# Redesigning a minibinder for an arginase family protein

The target is an arginase family protein from Glycomyces albidus.

Target sequence: MDPAIVWIDAHGDVQTLETTESGYLGGMALRLLLGYRADLIAEPLGLRPPAPERALLLDARDLDAAEVDYLATAPLRHRTLAELSPGDLPEGPFLLNLDLDTLDPAVLPGLRYPAANGPGESDLLGAVRIIMESGRVAAVNLACTWHDGGPPIAVRERLIASILEATSDRKGE

Starting binder: MILRVLNVQIDGNKFELELEYDGKKGTTKVKVKDGKVIIEEMDKYFPKKLVKRTAMTFVLKYYF

Predicted starting complex, target first:
Amino acid sequence: MDPAIVWIDAHGDVQTLETTESGYLGGMALRLLLGYRADLIAEPLGLRPPAPERALLLDARDLDAAEVDYLATAPLRHRTLAELSPGDLPEGPFLLNLDLDTLDPAVLPGLRYPAANGPGESDLLGAVRIIMESGRVAAVNLACTWHDGGPPIAVRERLIASILEATSDRKGE
Amino acid sequence: MILRVLNVQIDGNKFELELEYDGKKGTTKVKVKDGKVIIEEMDKYFPKKLVKRTAMTFVLKYYF
């Protein structure tokens, strides 16, 4: 059975071929993972995408008009990190995708697509803790792509270490 | 048990995912060819369908 999805990202990634200004599939990642045009990637891989009702989008503060319109009527749930409660999480096992561009650029500078007015590290780790405590996380994707140079090495290594500790299969200390 | 993608190395149409599952670390190689996502190498220890979903996610976010 294909798992549900919890998607932490500063962006929506819910464009379609009709709404994308560039034709770029990257802005459609979550839509494609939830079954839009499943013939393109998911079905050839032998995957059966979950329906949008089984998805939770967290943060997604940097949306264009088409994405706002979609999220206003779609069955996909959209919450801020501060709003997250255990009851918002999908039933059954789920995949956690954590895009580091969720963090405010003051916390993690040097990303390709920075989005202003983001949460700090403690807010992000608090949400991750709620998610991990569900006991239903089947996989964790850590999305952390940089330009050449990217964030200072010490900053990204410390953040990655904090996130890897927070998503560890071990409970507590 | 949780599958974690710890890092992704990207070289054009090729991706190398660094994975952890139940304390074991390994890599999986993924290629995009003619618009298709191909898993070139995968250690059989890792859960096949979960690896495919993580590979799809990274290809969608970073290749196309």

All structures and binding outcomes here are computed predictions, not laboratory measurements.

## Design 1: I2H+V37F

Is I2H+V37F an upgrade on the starting binder, our initial reference?

Result: No, a predicted downgrade. Binder H2 keeps isoleucine's contacts with target V137 and D169 and adds a hydrogen bond to the backbone of target T167. Binder F37 meets target I41 and L45, as valine did. Partly burying a polar histidine may cost more than the bond returns, but neither replacement is tested alone.

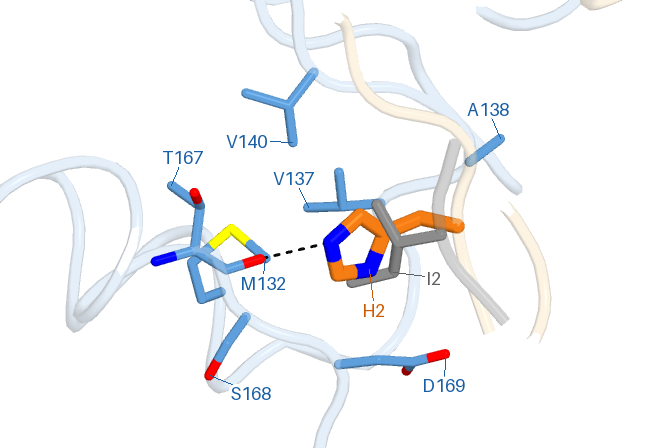
I2H near target V137, T167 and D169, with the old side chain gray, the new one orange and target residues blue. Each close-up shows one of several predicted models, with close polar atoms joined by dashes; only those that persist from model to model count as bonds in the text.

## Design 2: V5N+L60I

Does binding survive V5N+L60I intact?

Result: No, it is predicted to weaken. Binder N5 preserves the strand's backbone pairing with target V140 and adds hydrogen bonds to target N141 and L142. In the binder's helix, I60 trades target L33 for I41. Asparagine must shed water to form those bonds, and isoleucine suits helices less well than leucine, so either could be responsible.

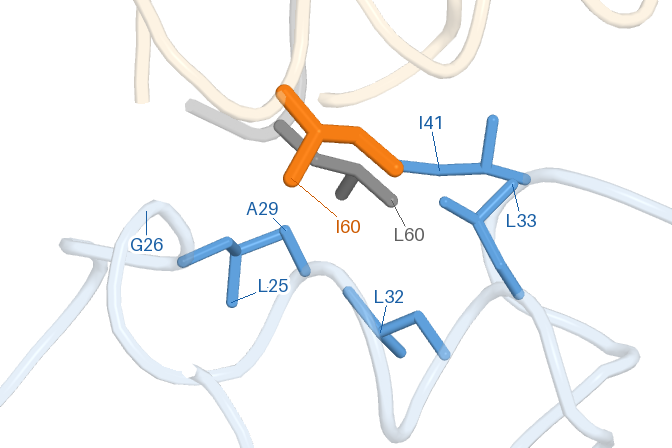
L60I beside target A29, L32, L33 and I41.

## Design 3: T54V+F64S

How does T54V+F64S alter the way the binder recognises the target?

Result: Predicted recognition improves, and this becomes the reference. Binder T54 rested against target N141; valine, similarly shaped but without the hydroxyl, only grazes target L95, A139 and N141. At the binder's tip, S64 gives up phenylalanine's contacts with target L25 and I41 for Y24, while binder L60 gains a backbone hydrogen bond to target G26. A nonpolar side chain at 54 or a smaller one at 64 may let the helix settle better.

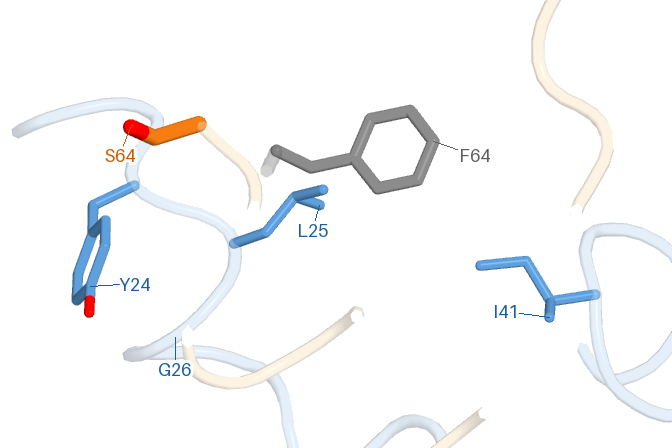
F64S with target Y24, L25, G26 and I41.

## Design 4: K49V+K61R

For binding to the target, is K49V+K61R an upgrade or a downgrade?

Result: A predicted downgrade. Binder R61 keeps lysine's salt bridges to target D9, D13 and D99 but loses its close fit against target W7, A29 and D99. Binder V49 only brushes target L47, where lysine made firmer contact. The acidic site may select for shape as well as charge, though the loss at 49 could also matter.

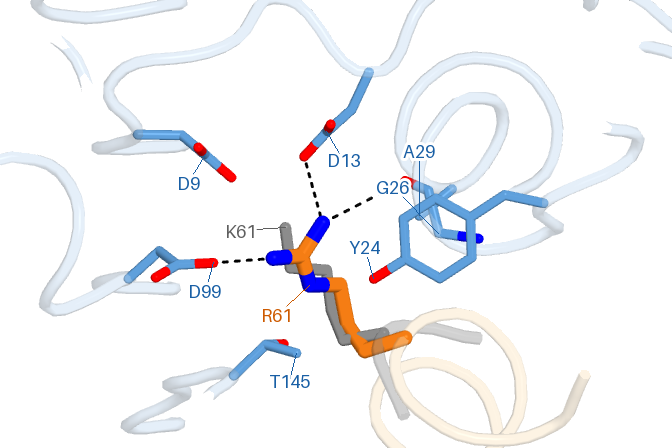
K61R among target D9, D13 and D99.

## Design 5: R4V+K52F

Does R4V+K52F retain, exceed or fall short of the reference's binding?

Result: It is predicted to fall short. Binder R4 hydrogen-bonded to target T167 and the backbone of L164, whereas the short valine reaches only target V140. Binder F52 lies against target L45 and L47 but lacks lysine's hydrogen bond to the L45 backbone. Losing arginine's reach and polar tip is a plausible cause.

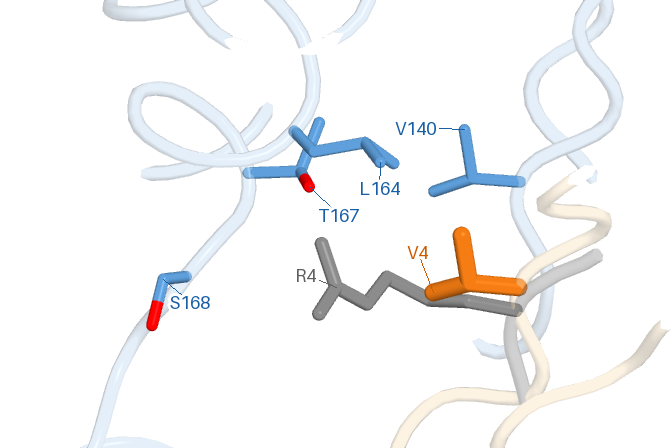
R4V near target V140, L164, T167 and S168.

## Design 6: L50R+Y62F

Is binding diminished in the L50R+Y62F variant?

Result: Yes, predicted binding is greatly diminished. Binder R50 stays against target A138 and adds a hydrogen bond to its backbone, but brings a charge to a largely nonpolar patch. Binder F62, lacking tyrosine's hydroxyl, loses a hydrogen bond to the backbone of target C144. Either change could account for the drop.

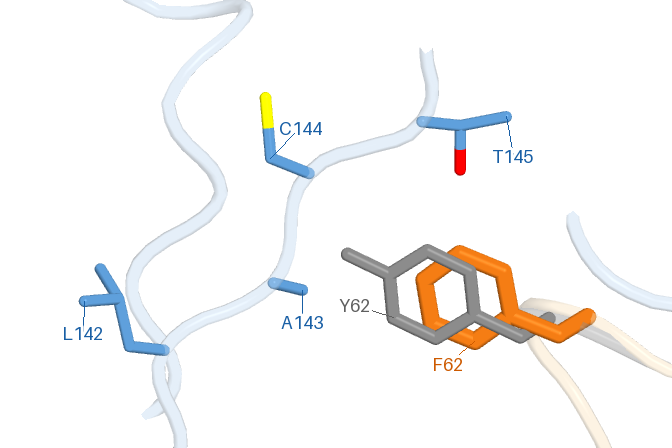
Y62F beside target A143, C144 and T145.

## Design 7: K52L+K61V

Is K52L+K61V an upgrade?

Result: No, a large predicted downgrade. Valine cannot form binder K61's salt bridges to target D9, D13 and D99, and ends up skimming target L40. Binder residue 52 moves from target L45 and L47 to G23. The binder has shifted to a different pose, suggesting that the charge at 61 helps hold it in place.

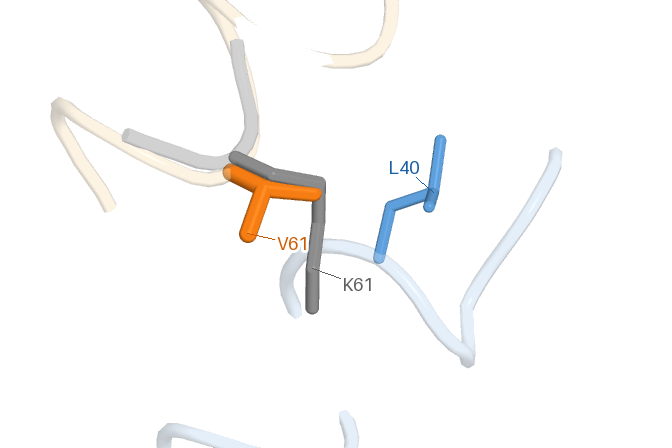
K61V near target L40, with the old binder laid onto the new pose.

## Design 8: L3Y+K52P

Does binding survive L3Y+K52P intact?

Result: No, it is predicted to weaken sharply. Binder L3 paired with the backbone of target A138 and V140, and binder K52 bonded to that of target L45. The variant cannot be placed reliably, so its contacts are unknown. Proline may disrupt the helix, or bulky tyrosine may disturb the strand pairing.

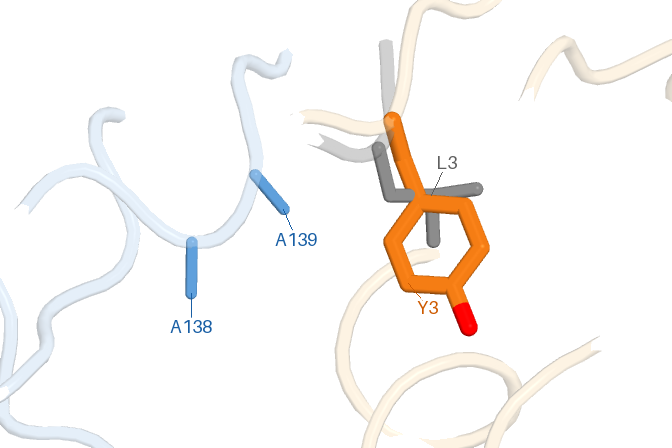
L3Y with target A138 and A139.

## Design 9: L50M+F58Y

How does L50M+F58Y alter recognition of the target?

Result: Predicted recognition is essentially unchanged, and the reference stays. Binder M50 keeps leucine's contact with target A138 and also reaches P3 and A139. Binder Y58 sits against target N141 and hydrogen-bonds to the L142 backbone, where phenylalanine made only glancing contact. These conservative replacements seem tolerated, but their extra contacts bring no clear gain.

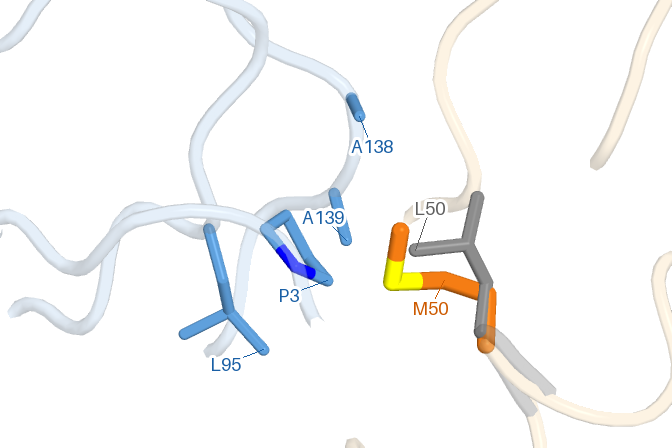
L50M near target P3, L95, A138 and A139.

## Design 10: R53I+F58W

Is the R53I+F58W variant an upgrade or a downgrade?

Result: A predicted upgrade, and both replacements carry forward into the new reference. Binder I53 loses arginine's hydrogen bond to the backbone of target P3 but nestles against target D2, P3 and L47, and binder K49 gains a salt bridge to target D2. Binder W58, like phenylalanine, makes only light contact around target N141 and L142. A nonpolar residue at 53 may suit its proline and leucine neighbours, although tryptophan's share cannot be separated.

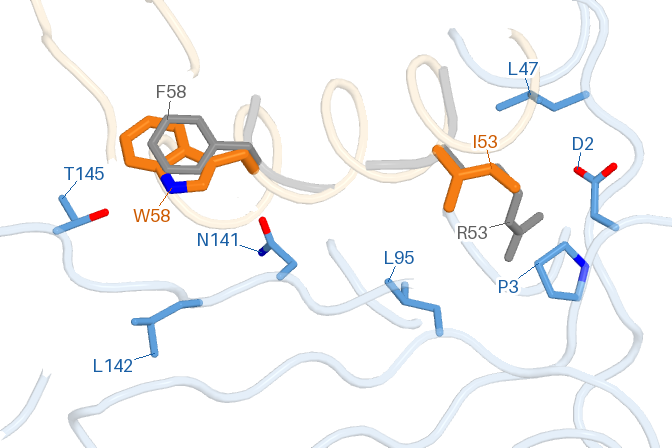
R53I+F58W with target D2, P3, L47, N141 and L142.

## Design 11: M1V+V5T

Does M1V+V5T retain, exceed or fall short of the reference's binding?

Result: Its computed binding falls short. Binder residue 1 hardly meets the target in either form. Binder T5 keeps the backbone pairing with target V140 and swaps valine's packing against target N141 for a hydrogen bond. Together with V5N, this suggests that position 5 prefers a nonpolar side chain even with a polar partner available.

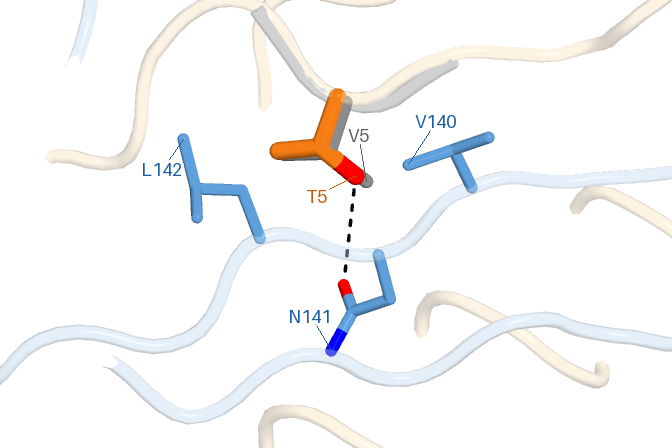
V5T beside target V140, N141 and L142.

## Design 12: I39V+K52V

Is binding diminished in the I39V+K52V variant?

Result: No, predicted binding is about the same, and the reference stays. Shortening binder I39 loosens its contact with target L45. Binder V52 loses lysine's hydrogen bond but rests on target L45 and L47. Lysine therefore looks dispensable here, which points toward R4V and K61V as the costly replacements in designs 5 and 7.

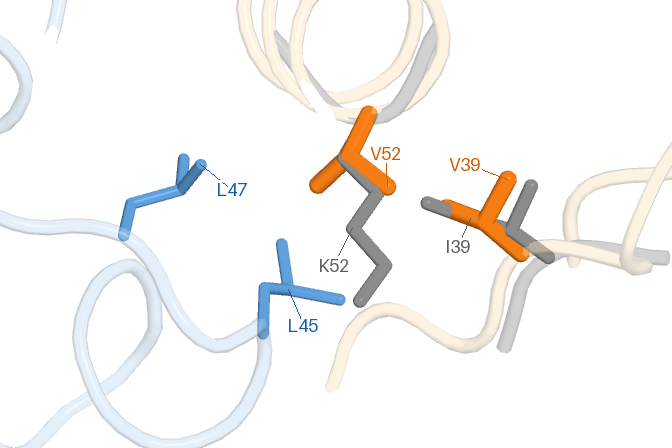
I39V+K52V with target L45 and L47.

## Design 13: I53M+M56F

Is I53M+M56F an upgrade?

Result: No, a downgrade in the prediction. Binder M53 trades target D2 for L95, and binder F56 trades target L32 for L47 within the same hydrophobic patch. The contacts do not clearly explain the loss, though a rigid ring at 56 may fit less well than an aliphatic chain.

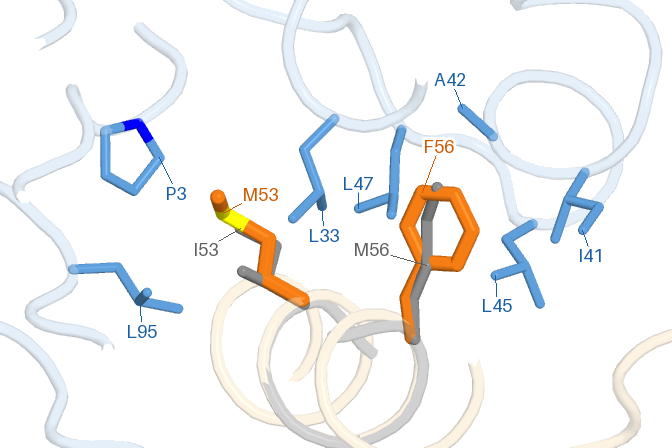
I53M+M56F among target P3, L33, I41, L45, L47 and L95.

## Design 14: K49R+M56I

Does binding survive K49R+M56I intact?

Result: Yes, it is predicted to stay roughly intact, and the reference is kept. Binder R49 preserves the salt bridge to target D2, touches L47 and hydrogen-bonds to the backbone of target G46. Binder I56 holds target L33 and I41 but loses L32, A42 and L45. The gains and losses may cancel, or both may be minor.

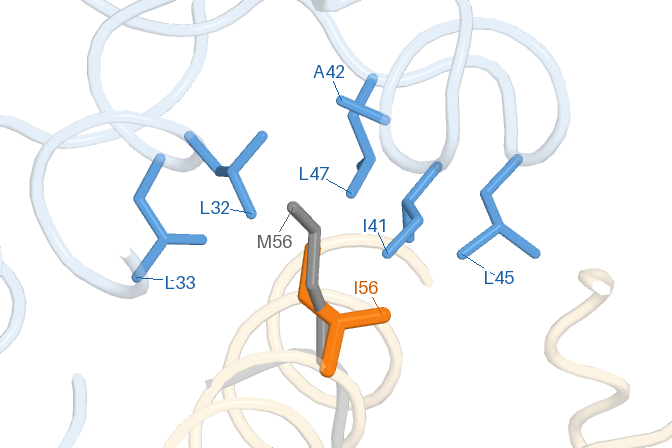
M56I near target L32, L33, I41, A42 and L45.

## Design 15: L3M+L50A

How does L3M+L50A alter the way the binder recognises the target?

Result: Predicted recognition becomes much worse. Binder M3 keeps leucine's backbone pairing and its contact with target A139. Binder A50 loses target A138 and scarcely reaches L95 and A139, while binder T57 loses target L33 and N97. Since methionine was tolerated at 50 and arginine accompanied another steep drop, this position probably needs nonpolar bulk.

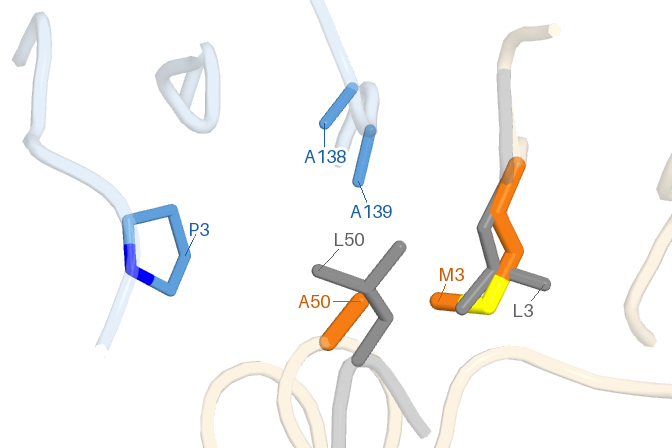
L3M+L50A with target P3, A138 and A139.

## Design 16: L6M+V54L

For binding, is L6M+V54L an upgrade or a downgrade?

Result: Neither; it is a predicted sideways move, and the reference stays. Binder M6 and L54 turn faint contacts with target L164 and N141, respectively, into closer ones. Both positions seem to accept a longer nonpolar side chain without clear benefit.

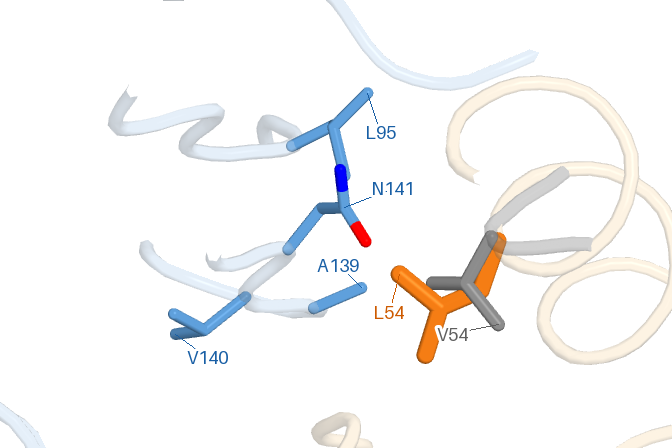
V54L beside target L95, A139 and N141.

## What this target wants from a binder

The best overall is design 10, which carries R53I+T54V+F58W+F64S. It is predicted to bind far better than the start, with a confidently modelled interface.

Final binder: MILRVLNVQIDGNKFELELEYDGKKGTTKVKVKDGKVIIEEMDKYFPKKLVKIVAMTWVLKYYS

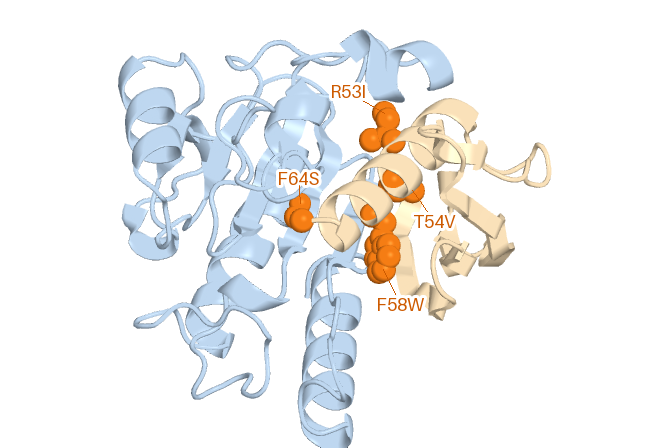
The final complex, with the target pale blue, the binder pale orange and side chains that differ from the start as orange spheres.

The predictions favor a binder strand whose residues 3 and 5 pair with the target backbone at A138 and V140. Nonpolar side chains appear to suit binder positions 2, 3 and 5, with R4 reaching out to hydrogen-bond to target L164 and T167.

On the binder's helix, they favor lysine at 61, facing target D9, D13 and D99, and tyrosine at 62. Binder M56, T57 and L60 cover the hydrophobic surface around target L32 and L33. Leucine or methionine fits at binder position 50, isoleucine at 53, valine or leucine at 54, an aromatic ring at 58 and serine at 64. Because replacements came in pairs, these individual preferences are inferences.

The predictions argue against removing the binder's charge at 61, shortening R4, shrinking or charging position 50, and putting proline in the helix. They also discourage trading nonpolar residues for extra hydrogen bonds: at binder positions 2, 5 and 50, every design that does so has weaker predicted binding.